Researcher: The target is a YbjN domain-containing protein from an Acidimicrobiaceae bacterium.

Target sequence: MSNLFSVEKKVGKFLGGRWKASEGEEDHSWIVDYEGVDLYFRVREIEWFTDEWDSIVVVEISSIILFDAPCSDALFEHIARTNGDSLFGAIFATSSSWSERVGFCDVILNHRLMGNHLNPDELNLAIVAIGVVIDEFRKEYYESFGGIPVNDVDIFGDEDENES

Starting minibinder: MYKWLISEWALHKFKKRRKRLKEKGKDGKVYFKNENHFEKFVEALEEYTDYEIEAYEENGKWVIKVLD

The two are predicted to dock like this:
Amino acid sequence: MSNLFSVEKKVGKFLGGRWKASEGEEDHSWIVDYEGVDLYFRVREIEWFTDEWDSIVVVEISSIILFDAPCSDALFEHIARTNGDSLFGAIFATSSSWSERVGFCDVILNHRLMGNHLNPDELNLAIVAIGVVIDEFRKEYYESFGGIPVNDVDIFGDEDENES
Amino acid sequence: MYKWLISEWALHKFKKRRKRLKEKGKDGKVYFKNENHFEKFVEALEEYTDYEIEAYEENGKWVIKVLD
């Protein structure tokens, strides 16, 4: 069994059992709802440019902090300062996925664990810690920079459509 | 770039919305307020799923329906 499949099996069993995860659309991915915070998991191999190392498998844990914040120097500085003190994950600003205008960013968190010899207790601790951190950052970043809170994104139309 | 994360988030929301509509006995049509959002969901569904879909405009709104 390849290292990737071994880690995927262990992670899938743990997330499905302990955390009642849904399967994601990508292979080797899952979604966990931690007390209203959705956490996205992906297991993947790290490809090296040299053949001196065995294939390394990582477990990535990601979540969205904020949509459509103005891409300001203040936001970028705040992210940089946050990352300097972070124990769990790194925060990134990326071009907004939903805004048609330039100058808006989405704010996300990504955390990586080494998959080789992954301890289920280590994964459990990371889930809880990241879930708490995401909830705190969602409040902090929205209050400081505006944008659209993740739970308030209004994508879909009204359900009472058939009455009009 | 975290395109996969945004796509997974979007598809997760779509699946939850479609499930809720079907539980209410609705026809399972998912309506979108914004054409840009609609187009991005069509792309995500076609790229990441094996769903057969109908995607069209109906009465000034954009609609995706998954064919069973």

Modeller: All structures and binding outcomes here are computational estimates, and none has been measured.

Researcher: The first design is p.Phe14Arg, in the binder's first helix. Phe14 only grazes target Phe156. What happens?

Modeller: It ranks far worse, so the start remains the working design. No reliable pose emerges. So slight a contact doesn't explain the loss; perhaps the ring supports the binder's own fold.

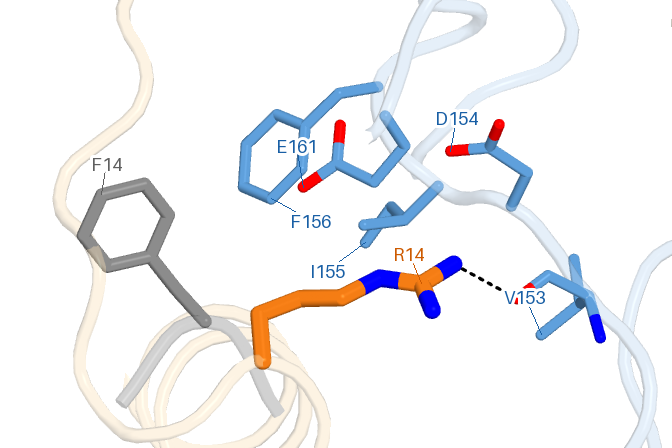
The p.Phe14Arg site near target Ile155 and Phe156, with the old side chain gray, the new one orange and target residues blue. Throughout, dashed lines are the polar contacts of just the one model drawn; a bond that most other predictions lack is treated as absent in the text.

Researcher: What about p.Trp9Ile/p.Tyr31Ile/p.Phe41Ile? Trp9, in the first helix, lies against target Tyr40, Ile64, Phe67, Trp98, Val153 and Ile155. Strand residue Tyr31 makes a backbone hydrogen bond to target Gly157, and second-helix Phe41 touches target Trp98, Ile155 and Phe156.

Modeller: This scores below the working design and is dropped. Ile31 keeps the backbone bond, but Ile9 reaches only target Tyr40 and Ile64, and Ile41 has no stable contact. Lost hydrophobic packing is a plausible cause, though no single edit can be blamed.

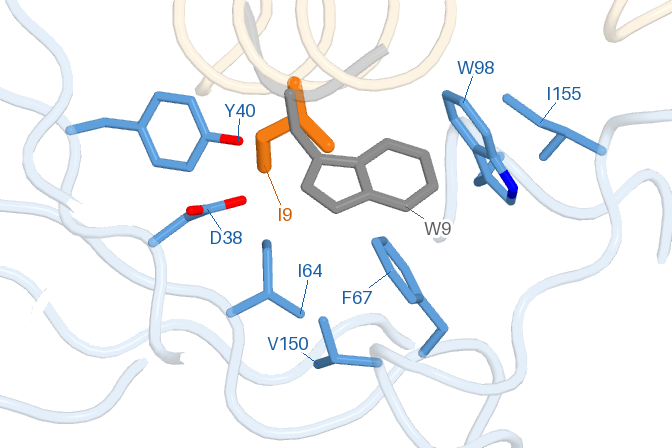
The p.Trp9Ile site with target Tyr40, Ile64, Phe67 and Trp98.

Researcher: And p.Leu5Trp/p.Lys13Arg/p.Phe32Leu? First-helix Leu5 sits on target Tyr40, Ser62, Ile64 and Ile108. Lys13 touches target Phe156, while Phe32, on the strand, covers both that residue and Ile155.

Modeller: The calculation disfavors it, so nothing is kept. Trp5 trades target Tyr40 and Ser62 for Phe92, Arg13 makes only glancing contacts, and Leu32 loses target Ile155. The indole may be too bulky for leucine's place, but the other edits could matter as much.

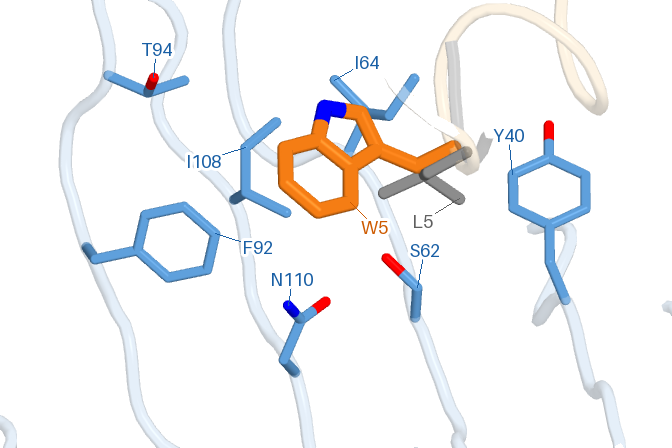
The p.Leu5Trp site with target Tyr40, Ile64, Phe92 and Ile108.

Researcher: Near the binder's N terminus, Tyr2 rests on target Phe92, Ile108 and Asn110. How does p.Tyr2Glu do?

Modeller: It ranks about level and isn't adopted. Glu2 touches target Thr94 instead, which suggests the aromatic packing here is dispensable.

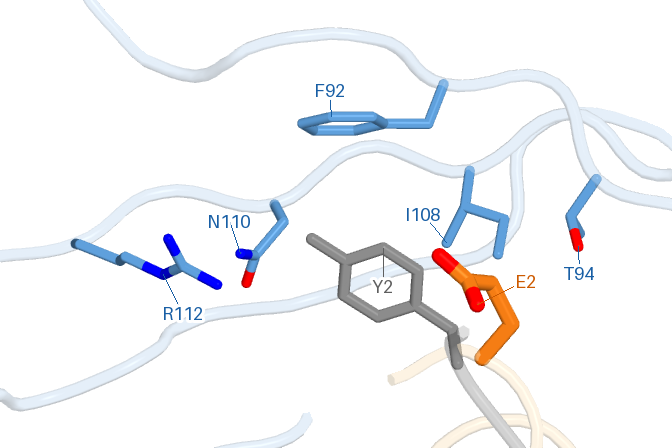
The p.Tyr2Glu site with target Phe92, Thr94, Ile108 and Asn110.

Researcher: Next is p.Glu8Pro/p.Ala10Asp/p.His12Arg, all in the first helix. Glu8 hydrogen-bonds to target Ser29 and the backbone of Glu25 and Glu26. Ala10 touches target Trp98, and His12 touches target Ile31.

Modeller: By the model, it is far less likely to bind and is discarded. Its placement is uncertain. Proline would remove those hydrogen bonds and strain the helix, while aspartate would put charge against an aromatic ring. Either could contribute.

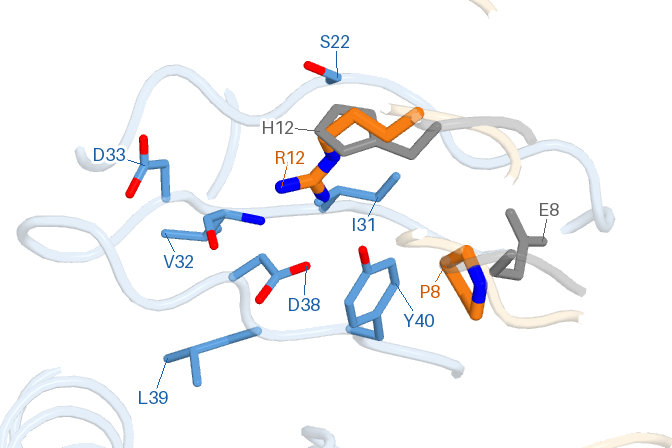
The p.Glu8Pro/p.His12Arg sites, laid onto the earlier pose, with target Ile31, Asp38 and Tyr40.

Researcher: What does p.Phe32Arg do to the strand position covering target Ile155 and Phe156?

Modeller: The result is inferior by the score, so Phe32 stays. Arg32 still touches target Ile155 and bonds to its backbone, but loses Phe156. Binder Glu8, Asn36 and Lys40 also lose hydrogen bonds. This greasy patch probably prefers a nonpolar partner.

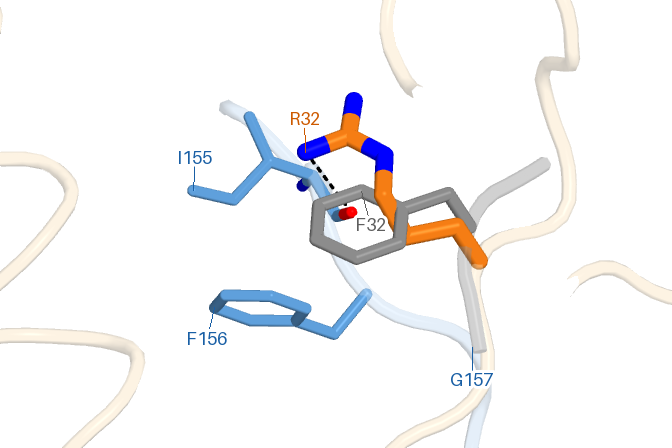
The p.Phe32Arg site with target Ile155, Phe156 and Gly157.

Researcher: Consider p.Tyr2Val/p.Leu11Pro/p.Phe14Tyr. Tyr2 lies on the target's Phe92 patch, Leu11 touches target Glu25, and Phe14 brushes target Phe156.

Modeller: It ranks worse and is set aside. The model can't place it with confidence. A mid-helix proline is a reasonable suspect because it interrupts backbone hydrogen bonding, but its effect isn't isolated.

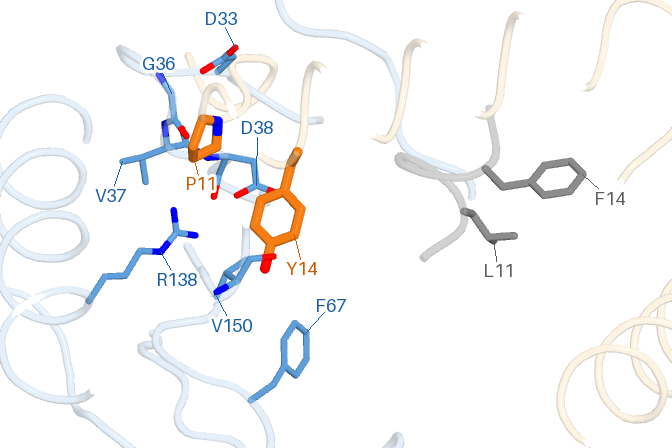
The p.Phe14Tyr/p.Leu11Pro sites, laid onto the earlier pose, with target Asp33, Asp38 and Phe67.

Researcher: How about p.Arg17Glu/p.Lys33Met/p.Thr49Ser? First-helix Arg17 forms a salt bridge with target Glu159 and bonds to Gly157's backbone. In the binder's loops, Lys33 pairs with target Asp154 and Thr49 touches target Glu25.

Modeller: The score is essentially unchanged, and so is the working design. Both salt bridges go, and Ser49 hardly reaches the target. Met33, however, lies along target Asp154 through Gly157 and makes a backbone bond to Ile155. That may compensate, or the bridges may simply contribute little.

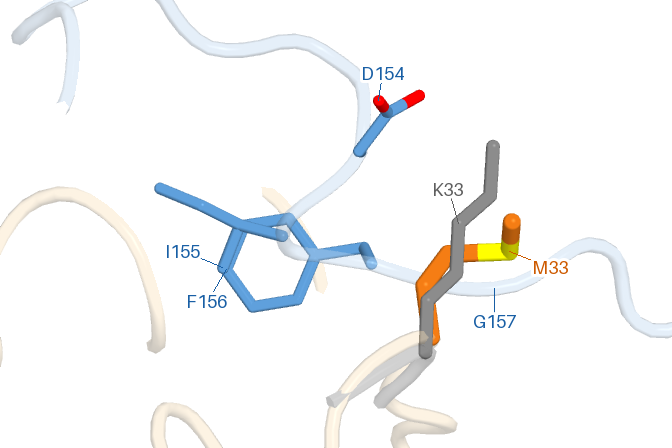
The p.Lys33Met site, with the old binder laid onto the new pose, beside target Asp154 through Gly157.

Researcher: Then p.Phe41Leu, in the second helix, where the ring meets target Trp98, Ile155 and Phe156?

Modeller: It scores above the start and becomes the working design. Leu41 only skims target Trp98 and Phe156, while binder Lys13 gains target Ile155 and binder Lys40 forms a salt bridge with target Glu100. Leucine may let its neighbours settle better. Size alone is an incomplete explanation, since isoleucine here was part of a disfavored design.

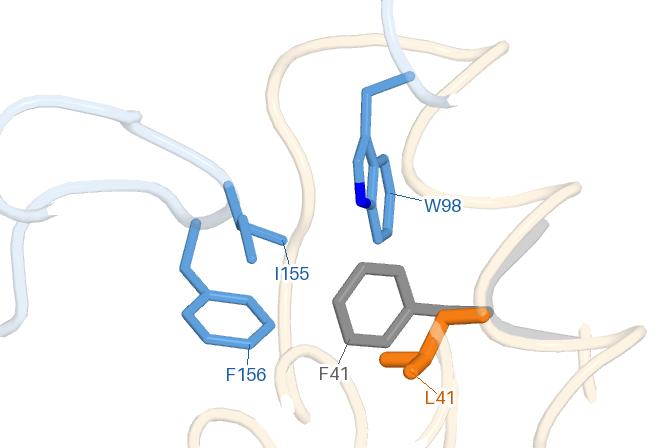
The p.Phe41Leu site with target Trp98, Ile155 and Phe156.

Researcher: First-helix Lys3 has no lasting contact with the target. What comes of p.Lys3Arg?

Modeller: The two rank about equally, so Lys3 stays. Arg3 makes no stable contact either, as might be expected when charge is conserved away from the interface.

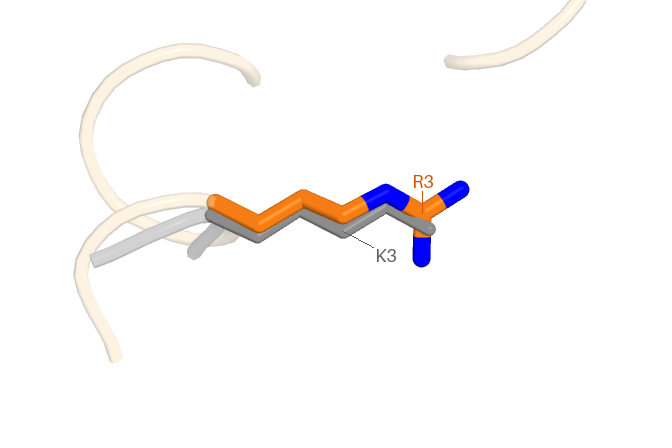
The p.Lys3Arg site, with no target residue close enough to draw.

Researcher: Now p.Leu5Met/p.Trp9Ile/p.Lys24Arg. Leu5 and Trp9 share the hydrophobic surface around target Ile64, and Lys24, late in the same helix, pairs with target Glu163.

Modeller: The calculation strongly disfavors it, and it is dropped. There is no dependable pose to inspect. Shrinking Trp9 seems the most disruptive edit, although this combination can't establish that.

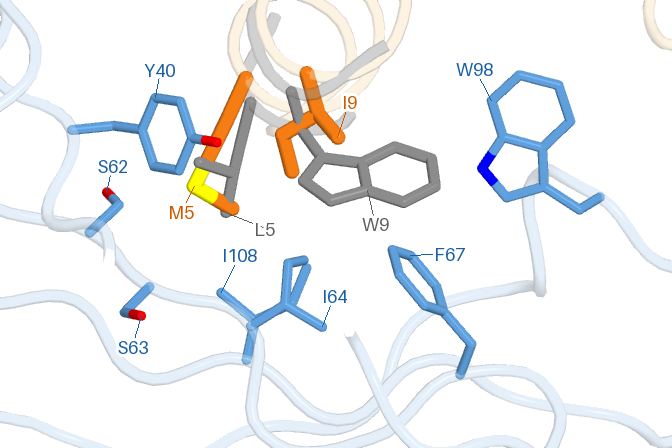
The p.Leu5Met/p.Trp9Ile sites with target Tyr40, Ile64, Phe67 and Trp98.

Researcher: What of p.Leu5Phe/p.Phe14Thr/p.Lys26Ala? Leu5 sits by target Ile64, Phe14 now rests on target Phe156, and loop residue Lys26 barely reaches target Glu163.

Modeller: This falls far below the working design, which stays. Again the pose is unresolved. Phe5 might crowd the target's strands, and threonine both removes a ring and suits helices poorly, but these effects can't be separated.

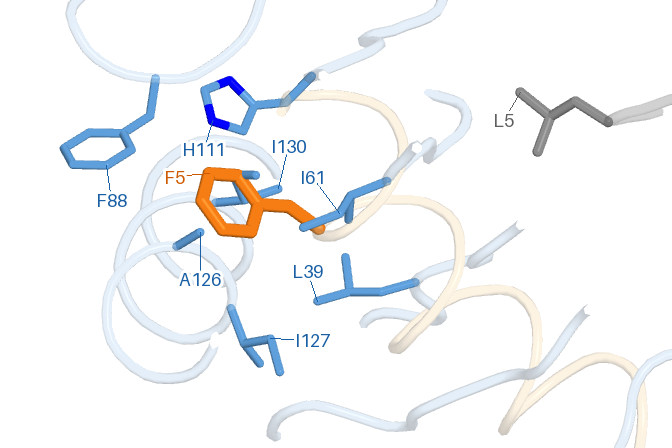
The p.Leu5Phe site, laid onto the earlier pose, with target Leu39, Ile61 and Phe88.

Researcher: And p.Trp9Ile alone? Trp9 currently spans target Ile64, Phe67, Trp98, Val153 and Ile155.

Modeller: It ranks far worse, so Trp9 is retained. This edit by itself is enough to lose a convincing pose. The broad indole probably links the target's strand surface to its loops in a way that short, branched isoleucine cannot, consistent with both earlier Ile9 designs.

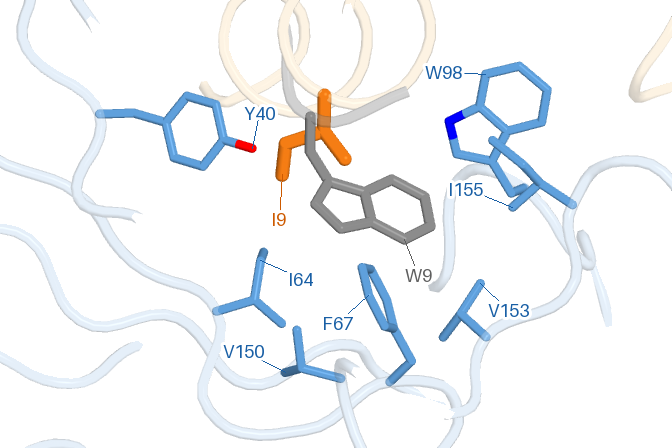
The p.Trp9Ile site with target Ile64, Phe67, Trp98, Val153 and Ile155.

Researcher: Take p.Leu5Met/p.Arg20Leu/p.His37Tyr. Leu5 contacts target Tyr40, Ser62, Ile64 and Ile108. First-helix Arg20 has no regular partner, and second-helix His37 touches target Trp98 and Ile155.

Modeller: By the model, it is less likely to bind and isn't kept. Met5 preserves leucine's contacts and adds target Ser63, Tyr37 keeps histidine's partners, and Leu20 stays clear. Binder Trp4 loses target Glu26 and Phe41, but the edited residues' contacts offer no clear explanation.

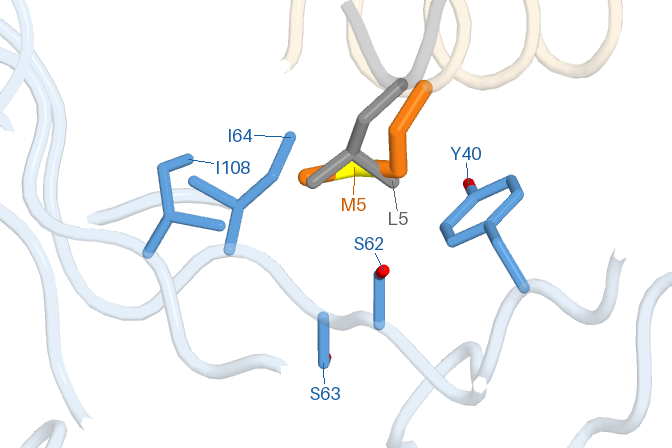
The p.Leu5Met site with target Tyr40, Ser62, Ser63, Ile64 and Ile108.

Researcher: What about p.Tyr2Asn/p.Tyr31Leu/p.Phe32Ile? Tyr2 now touches target Phe92, Thr94 and Ile108. Tyr31 has its backbone bond to target Gly157, and Phe32 covers target Ile155 and Phe156.

Modeller: It is superior by the score, and all three edits enter the working design. Asn2 hydrogen-bonds to target Thr94 and Ser97. Leu31 loses the backbone bond, but binder Lys33 gains one with target Ile155. Ile32 holds both hydrophobic partners, unlike leucine or arginine there. New polar bonds with preserved packing may explain the gain, which belongs to the set.

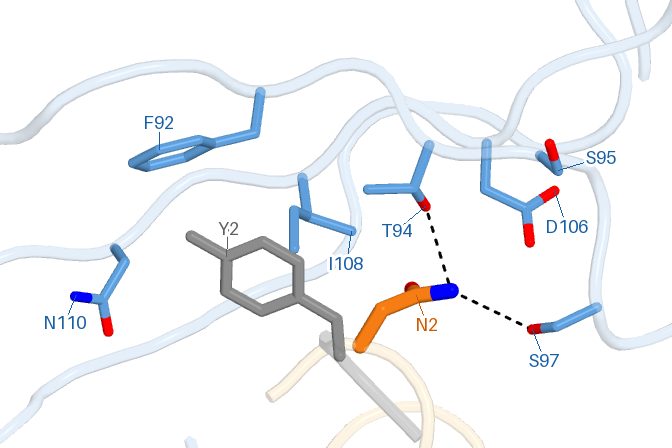
The p.Tyr2Asn site with target Phe92, Thr94, Ser97 and Ile108.

Researcher: Next, p.Ile6Val/p.Arg20Lys/p.Leu31Asn. First-helix Ile6 touches target Ile64, Phe67 and Trp98, Arg20 now pairs with target Glu159, and Leu31 brushes target Phe156, Glu161 and Asn162.

Modeller: The calculation shows no real preference, so the working design stands. Val6 loses target Ile64 and Lys20 loses the salt bridge, while Asn31 restores the backbone bond to target Gly157. These may be small effects that cancel.

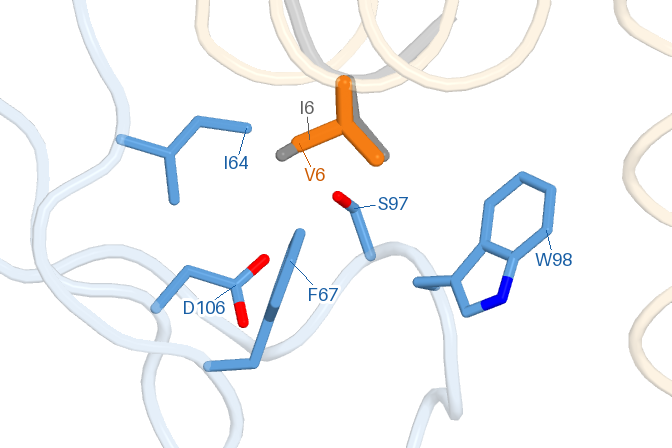
The p.Ile6Val site with target Ile64, Phe67 and Trp98.

Researcher: How does p.Lys3Arg/p.His12Lys/p.Lys40Tyr fare? Lys3 has no steady partner, and His12 touches target Ile31. Second-helix Lys40 contacts target Trp98, bonds to Ser97's backbone and pairs with Glu100.

Modeller: It ranks better and becomes the working design. Lys12 forms a salt bridge with target Asp38, and Tyr40 of the binder lies against target Ser97 and Trp98, giving up lysine's polar bonds. Arg3 still has no partner and was neutral alone earlier. The new charge pair, the aromatic packing or both are therefore the likelier causes.

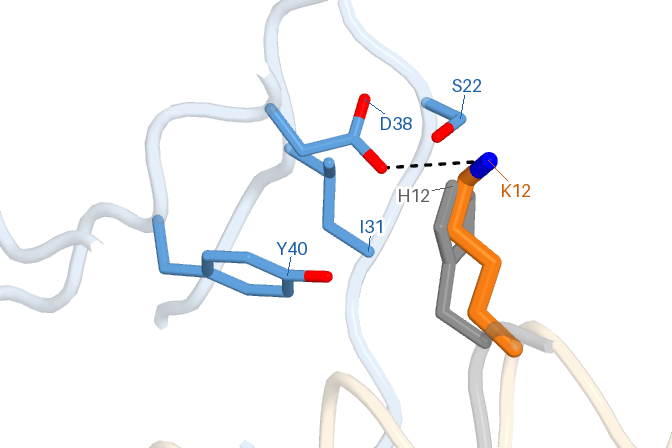
The p.His12Lys site with target Ile31, Asp38 and Tyr40.

Researcher: Second-helix His37 now both touches and hydrogen-bonds to target Trp98. What does p.His37Leu do?

Modeller: It scores below the working design, so histidine stays. Leu37 touches target Trp98 and Ile155 but cannot make that bond, and binder Ile6, Ala10 and Leu41 all lose contact with Trp98. Histidine's compact polar ring may help position that target loop, which would also fit the disfavored Tyr37 design.

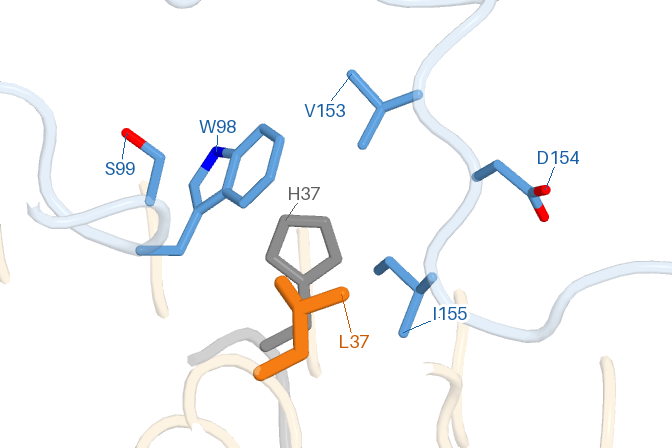
The p.His37Leu site with target Trp98, Ser99 and Ile155.

Researcher: And p.Leu21Lys, late in the first helix, where leucine touches target Asn162?

Modeller: By the model, it is much less likely to bind and is rejected. No trustworthy pose remains, despite the acidic target residues nearby. The lost contact hardly explains this; leucine may also stabilize the binder itself.

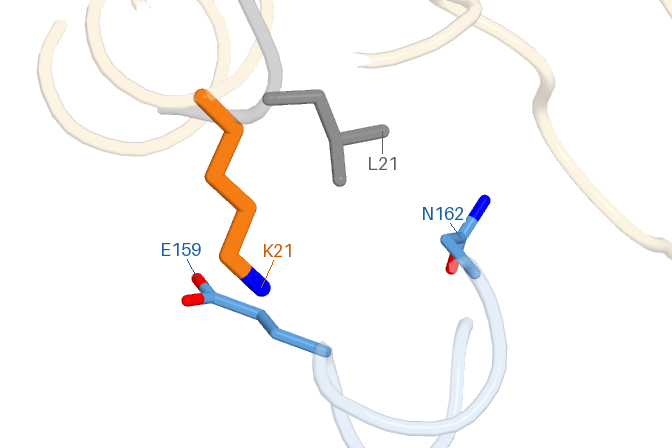
The p.Leu21Lys site, laid onto the earlier pose, with target Glu159 and Asn162.

Researcher: Which design is best overall?

Modeller: The one carrying p.Tyr2Asn/p.Lys3Arg/p.His12Lys/p.Tyr31Leu/p.Phe32Ile/p.Lys40Tyr/p.Phe41Leu. It ranks far better than the start, and its predicted interface is confident.

Final sequence: MNRWLISEWALKKFKKRRKRLKEKGKDGKVLIKNENHFEYLVEALEEYTDYEIEAYEENGKWVIKVLD

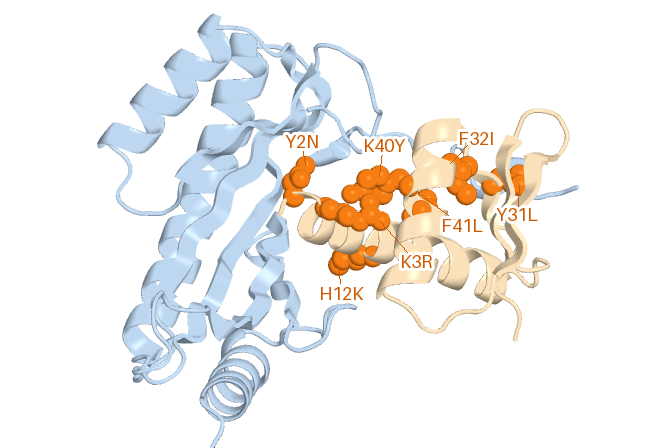
The whole final complex, with the target pale blue, the binder pale orange and side chains that differ from the start as orange spheres.

Researcher: What does this target want from a binder?

Modeller: The predictions favor a helix with a hydrophobic face against the target's strands and its Trp98 and Ile155 loops. Binder Trp9 is the best-supported anchor, flanked by Leu5 and Ile6. Leu5 is worth keeping, though its replacements all came with other edits. Position 32 suits a nonpolar side chain covering both target Ile155 and Phe156. Around target Trp98, the calculations prefer His37 and Leu41, with binder Tyr40 part of a favored set.

Polar contacts surround this core. Binder Glu8 bonds to the target's Glu25 loop and Ser29, Asn2 to target Thr94, and Lys12 pairs with target Asp38. Binder positions 2 and 3 look tolerant, and the salt bridges from Arg17 and Lys33 appear replaceable.

The predictions disfavor shrinking Trp9 and putting positive charge at binder positions 14, 21 or 32, even against this acidic target. Proline within the first helix also looks risky. Phe14 and Leu21 are best preserved, however modest their contacts appear.